# A minibinder interface on aspartate-semialdehyde dehydrogenase

An arginine closes the chain of the target, aspartate-semialdehyde dehydrogenase from Alphaproteobacteria, and forms part of a site made of loops and strands. Every structure and effect described here is a prediction, and none rests on a binding measurement.

Target sequence: MISHRILSGLACALLLISCQQATGDDPGGQGAANSEDGSADPASQLRLRPDGLEVTGAEGIYLAFDSPRETVERELARVLGPIADRSRNAECGAGTVDSTRFPGGLTVNFQAGRLKGWVLKDPGGSTNEIATDKGIGLGSDEGALDKAYSVEAMESTLGDEFVTDQGISGFLTGQEGSRKVEALYSGTTCFVR

The starting binder, 63 residues of helices ending in a loop: QDYVKNAKYILRKLEEFDPELAEKFRELLKKYQNKDGTISKKQFRKLRKEFSKKYDFPLWMLQ

Folding the sequences together gives this model.
Amino acid sequence: MISHRILSGLACALLLISCQQATGDDPGGQGAANSEDGSADPASQLRLRPDGLEVTGAEGIYLAFDSPRETVERELARVLGPIADRSRNAECGAGTVDSTRFPGGLTVNFQAGRLKGWVLKDPGGSTNEIATDKGIGLGSDEGALDKAYSVEAMESTLGDEFVTDQGISGFLTGQEGSRKVEALYSGTTCFVR
Amino acid sequence: QDYVKNAKYILRKLEEFDPELAEKFRELLKKYQNKDGTISKKQFRKLRKEFSKKYDFPLWMLQ
């Protein structure tokens, strides 16, 4: 019978506990100087761009459209978590599209192994932070969207569709006066209009 | 033009997401599909609009 026991030498949990509270590399001891690179304050791990996706932070990379699928999937899995799903849509109007979905609602679209587009929708309870460079993401109020960008409403058969002056598009949901961002997208998608 | 393959793709994706919702979509596909198994663009649009309204599902997700 297995006698599970407290591993006394492994009570180093105290060290972990102490360090987390004390070593204060976290609490401002050096944070200001190390964090002053300036213009970017990445509240998000991933920044949505009209021509790609920007992984933020010191080990960040810009995943431009036409980036190789293997690089895109590896980097997104590293920052968002493991791939949730892969699919293939041979019925897409743009031709066959391969899609990969990640935690937090991001789907990326590939053709011939190259990144061609992305869609953000349906966050599924994830705590991932995915937003545009001005902080617009799923659930943003229409007022915040309009403050961040010049927004044009589109004639659409699919809903309350818009495009920003940066070239990111999306859908609003809700009642007039209280609408929220329900989806964002850029590049190749498979919408059937 | 025939949109039956598009409708079947949506059905396959719904089956992965929510099989009971997929059955509702299948019922509507039968309602709008022609006897020869085809579905026109206009019928496909009506199918998606009815599904979206009845089950409060975003129309743009039916792709």

Each variant is made from the template, the best design up to that point, and is compared with it.

## The C-terminal loop and helix 1

W60N replaces the binder's loop residue Trp60, which sits among target Lys121, Leu158, Phe171, Glu182, Ala183 and Phe191 and hydrogen-bonds to Glu182. The mutation is predicted to be severely deleterious. No reliable bound arrangement emerges, probably because a small, polar amide cannot stand in for an indole ring in this largely hydrophobic pocket.

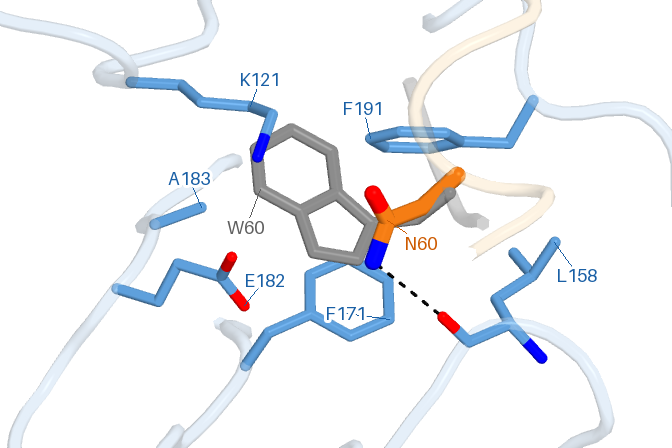
W60N among target Lys121, Leu158, Phe171, Glu182, Ala183 and Phe191, with the old side chain gray, the new one orange and target residues blue. Throughout, dashed lines are the polar contacts of just the one model drawn; the text goes by what most predictions agree on, which may be fewer bonds.

In helix 1, K5N shortens a lysine that rests against target Glu91. This variant is predicted to bind more weakly. The asparagine still meets Glu91, but the binder shifts and its Pro58 leaves target Glu182, so the cost may arise away from the mutation itself.

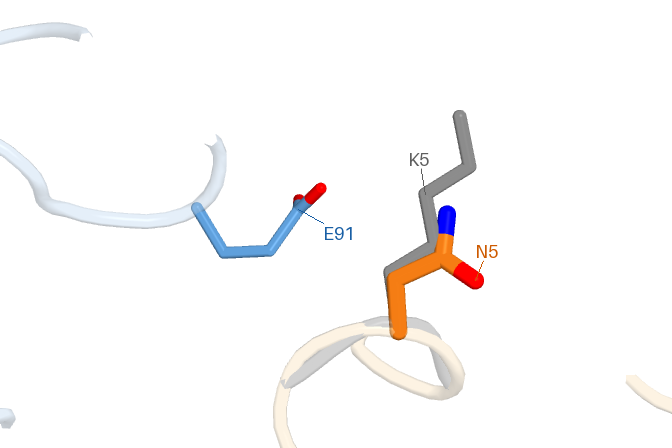
K5N beside target Glu91, with the old binder overlaid on the new pose.

M61R puts a positive charge in the loop, where the binder's Met61 only grazes target Lys121. The prediction is neutral, and the template is unchanged. Arg61 forms a salt bridge with target Glu182, and the binder moves so that its Tyr9 engages target Asn89, Glu91 and Val192. Meanwhile binder Lys5 and Asn6 let go of target Glu91, and binder Lys13 of target Asp85. The gains and losses may cancel.

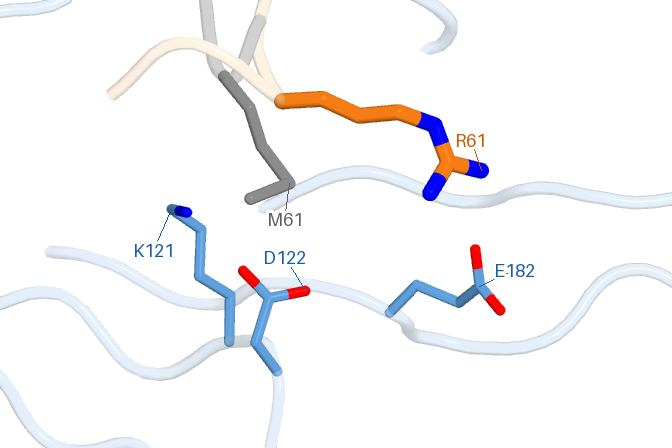
M61R with target Lys121, Asp122 and Glu182.

K13M removes the helix 1 charge that pairs with target Asp85, and is expected to hurt. The methionine finds no lasting partner, and in the shifted pose binder Gln1 replaces Lys5 and Asn6 against target Glu91. The missing salt bridge is an incomplete explanation, since M61R loses it too at no net cost.

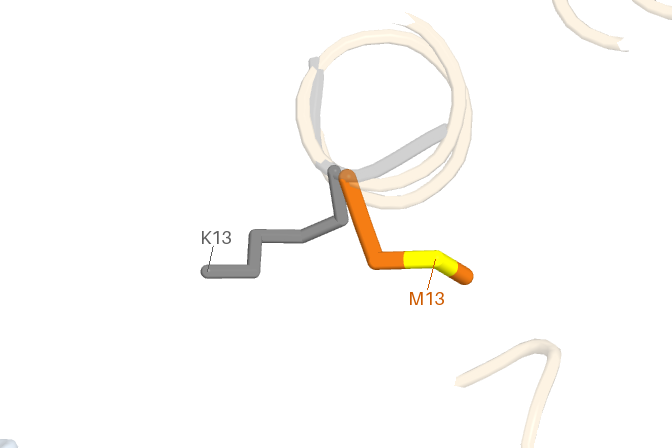
K13M, with the old binder overlaid on the new pose and no target residue near enough to draw.

L59V+W60Y alters both the loop leucine lying against target Leu158 and the tryptophan in the pocket. Together the mutations are predicted to be very harmful, and the binder cannot be placed with confidence. The tyrosine hydroxyl may suit the pocket poorly, or the branched valine may distort the loop; their effects cannot be separated.

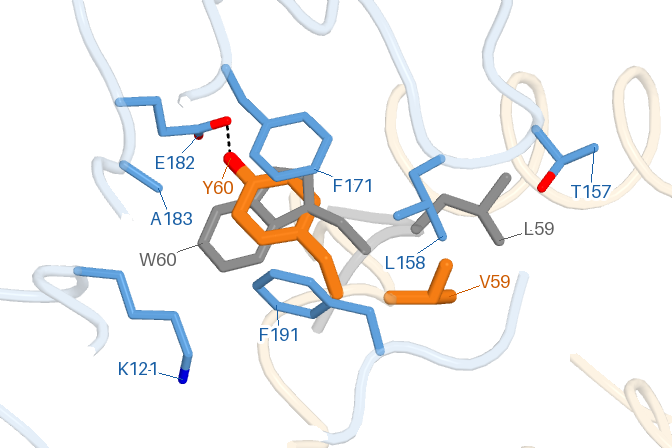
L59V+W60Y amid target Lys121, Thr157, Leu158, Phe171, Glu182, Ala183 and Phe191.

R12Q neutralizes a helix 1 arginine that makes only glancing contact with target Arg88. Binding is predicted to be far weaker, with no dependable pose. So slight a contact does not explain the result, though the positive charge may matter near the target's acidic Asp85 and Glu91.

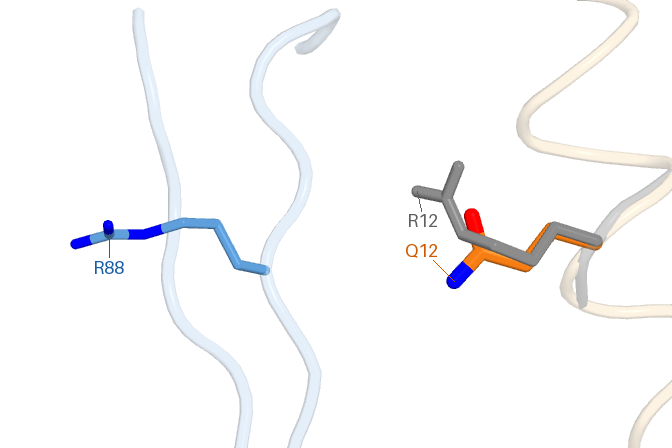
R12Q near target Arg88, with the variant superposed on the earlier design's pose.

## Helices 3 and 1 around the target's tail

R48L+D56K changes binder Arg48 in helix 3, which leans on target Val192 and hydrogen-bonds to its backbone, and binder Asp56, which has no steady partner. The pair is predicted to be harmless but no improvement, and is not kept. Leu48 lies against target Thr157 and Arg193, while Lys56 stays free. Binder Asn6, Tyr9 and Ile10 move onto target Val192, perhaps offsetting the polar bonds that are lost.

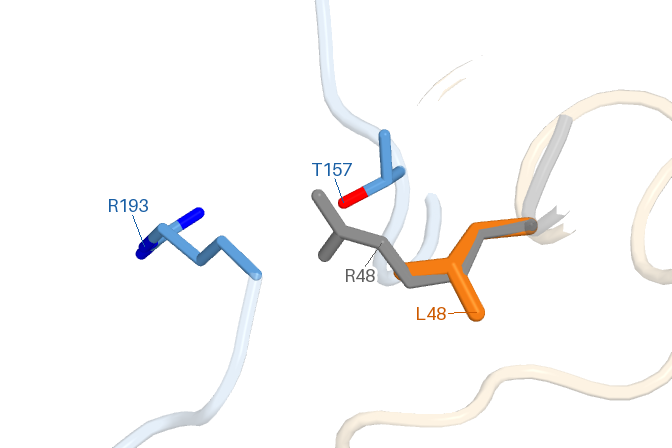
R48L with target Thr157 and Arg193, the old binder overlaid on the new pose.

R48K exchanges that same arginine at target Val192 for another positive residue. It is predicted to be beneficial, and the variant becomes the template. Lys48 lies along target Thr157 and hydrogen-bonds both to it and to the backbone of target Arg193, apparently tying that loop to the tail. Helix 1 also resettles, with binder Tyr9 engaging target Asn89, Glu91 and Val192 as Lys5, Asn6 and Lys13 give up their earlier contacts. The neutral M61R shows the same rearrangement, so the lysine's own bonds are the likelier source of the gain.

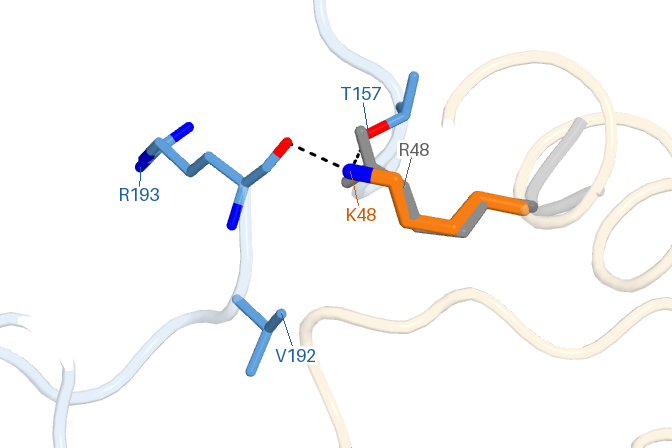
R48K with target Thr157, Val192 and Arg193, the old binder overlaid on the new pose.

In this template, binder Arg12 forms a salt bridge with target Glu91, while binder Lys49 pairs with target Glu155 and touches Thr157. R12Y+K49H replaces both and is expected to hurt greatly. The complex has no trustworthy pose. Losing positive charge opposite acidic residues is a plausible cause, in keeping with R12Q, but neither mutation can be blamed individually.

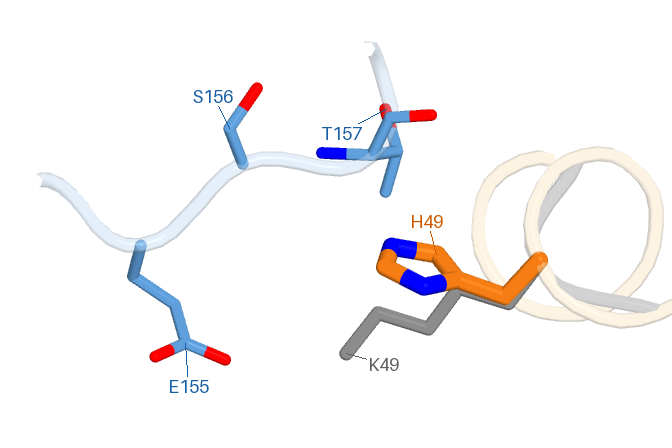
K49H near target Glu155, Ser156 and Thr157, with the variant superposed on the earlier design's pose.

K48S trims the binder lysine that links target Thr157 and Arg193. Weaker binding is predicted. Serine bonds only to the Thr157 backbone and seems too short to span the gap. The binder also shifts, pulling its Lys49 away from target Glu155 and Thr157.

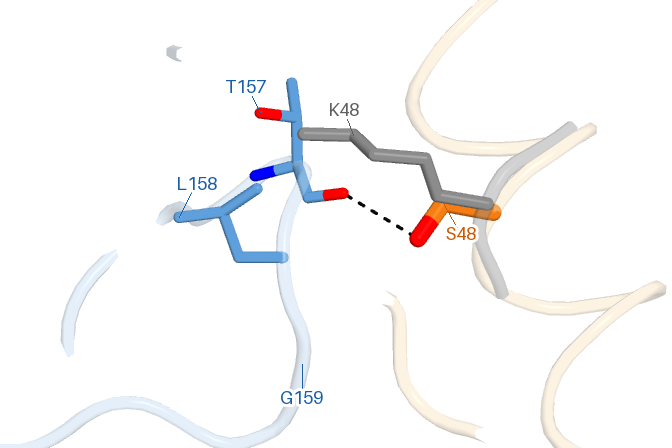
K48S with target Thr157, Leu158 and Gly159, the old binder overlaid on the new pose.

Y9S+K49I takes away the helix 1 ring that meets target Asn89, Glu91 and Val192, along with the helix 3 lysine at target Glu155 and Thr157. The combination is predicted to be strongly deleterious. No convincing bound position remains, and this variant alone cannot show which mutation is responsible.

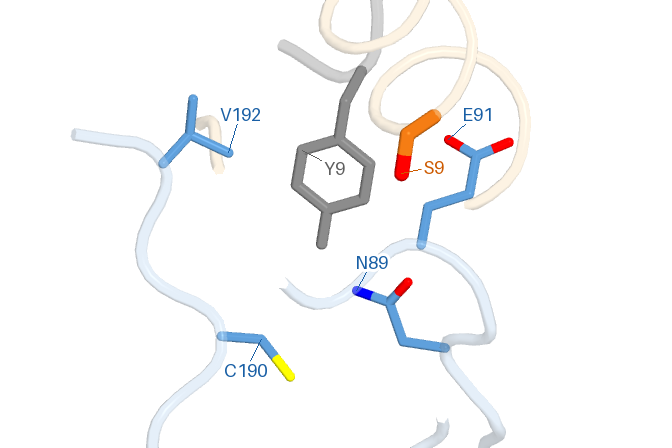
Y9S from the double variant, with target Asn89, Glu91, Cys190 and Val192.

Y9S by itself removes the same ring and its hydrogen bond to target Asn89. It is predicted to be neutral, and the template keeps Tyr9. Serine merely brushes target Glu91 and Val192, but binder Lys13 gains a hydrogen bond to the backbone of target Cys190, which may compensate. The preceding loss therefore points to K49I, alone or in combination. It is unlikely to reflect just the salt bridge from binder Lys49 to target Glu155, which disappears here as well.

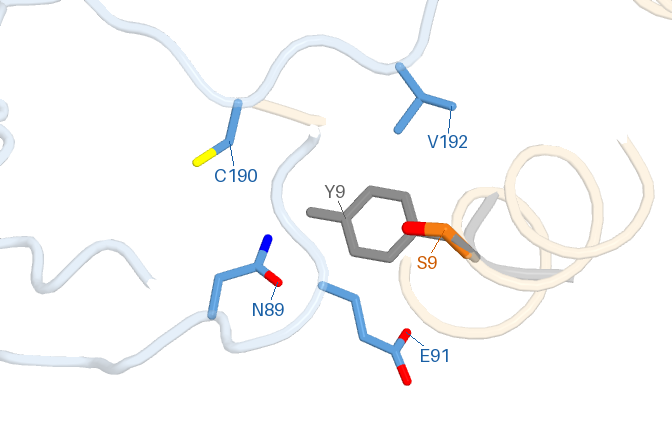
Y9S alone, with target Asn89, Glu91, Cys190 and Val192.

## The pocket and its rim

W60V puts a small hydrophobic residue in place of the binder tryptophan, which in this template fills the pocket and shares a backbone hydrogen bond with target Leu158. The mutation is predicted to be harmful. Valine retains that bond but reaches only target Leu158 and Phe171, suggesting that it has suitable chemistry and too little bulk.

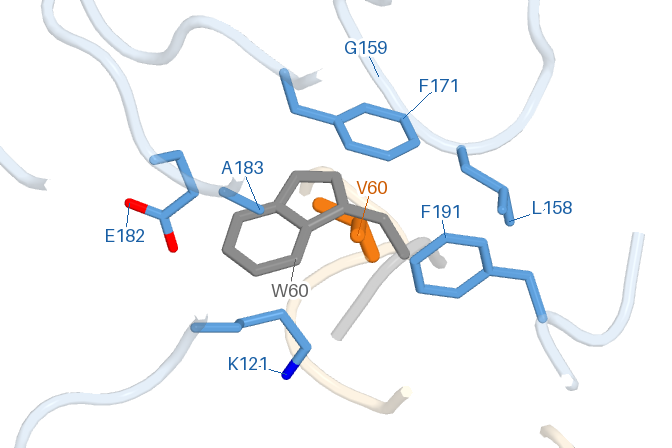
W60V among target Lys121, Leu158, Gly159, Phe171, Glu182, Ala183 and Phe191.

W60F+M61R changes the pocket tryptophan together with binder Met61, whose backbone now hydrogen-bonds to target Lys121. This variant is predicted to bind more tightly, and both mutations enter the template. Phe60 keeps the backbone bond to target Leu158 and most of the pocket contacts, trading target Lys121 for Thr173. Arg61 holds the bond to Lys121 and adds a salt bridge with target Glu182. A nonpolar ring inside and a charge at the rim appear complementary. M61R alone is neutral on the starting design, but neither mutation is isolated on this template, so the credit goes to the pair.

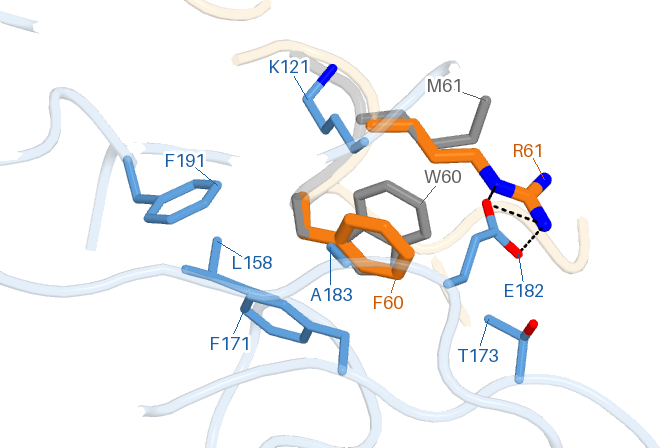
W60F+M61R with target Lys121, Leu158, Phe171, Thr173, Glu182, Ala183 and Phe191.

Q63F replaces the binder's terminal glutamine, which touches target Lys121, Cys190 and Phe191 and has a backbone hydrogen bond to Lys121. It is expected to help and is carried forward. The ring leaves Lys121 and covers target Cys190, Phe191 and Val192, while binder Phe60 loses touch with Phe191. This hydrophobic stretch probably suits a phenyl ring better than an amide.

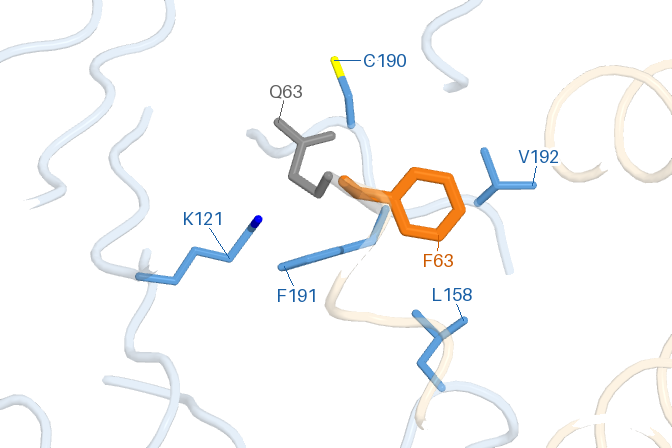
Q63F with target Lys121, Leu158, Cys190, Phe191 and Val192.

K49T shortens the helix 3 lysine, which by now contacts only target Thr157. The predicted effect is neutral, so Lys49 stays. Threonine scarcely reaches Thr157, implying that this contact adds little and that this template does not depend on a charge here.

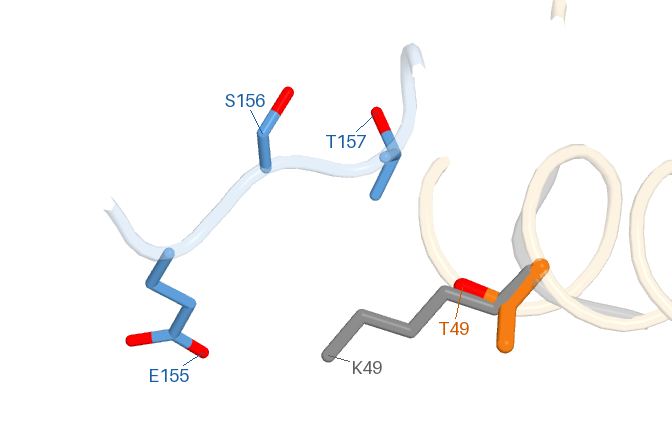
K49T beside target Glu155, Ser156 and Thr157.

## The interface as a whole

The best design carries R48K+W60F+M61R+Q63F. It is predicted to bind far more tightly than the starting binder, and its interface is modelled with confidence.

Final sequence: QDYVKNAKYILRKLEEFDPELAEKFRELLKKYQNKDGTISKKQFRKLKKEFSKKYDFPLFRLF

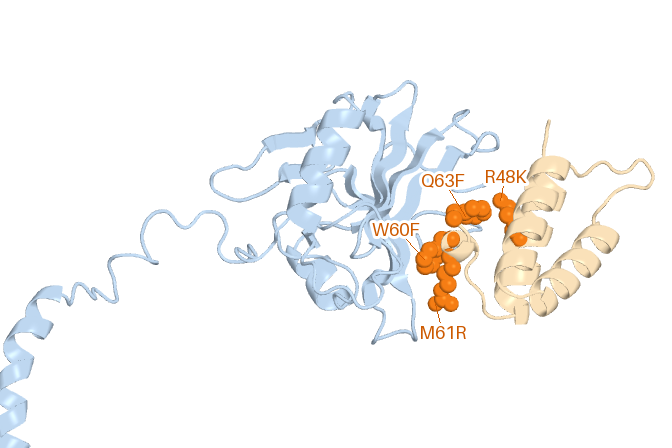
The final complex, with the target pale blue, the binder pale orange and the side chains that differ from the start as orange spheres.

The predictions favor a binder anchored by its C-terminal loop. Position 60 calls for a large hydrophobic ring in the pocket around target Leu158, Phe171 and Ala183, and does best as phenylalanine alongside Arg61, which pairs with target Glu182. The backbone of binder Leu59 and Phe60 bonds to target Leu158, and a phenylalanine at position 63 covers the target's hydrophobic tail. On the helices, the favored residues are lysine at 48, linking target Thr157 to Arg193, and arginine at 12, opposite target Glu91.

Changes to avoid are small or polar residues at binder position 60, the L59V+W60Y pair, a short side chain at 48 and the loss of Arg12. K5N and K13M are also disfavored, at least on the starting design. Serine at 9 and threonine at 49 are each tolerated, but histidine and isoleucine at 49 deserve caution, since both appear only in double variants predicted to bind much more weakly.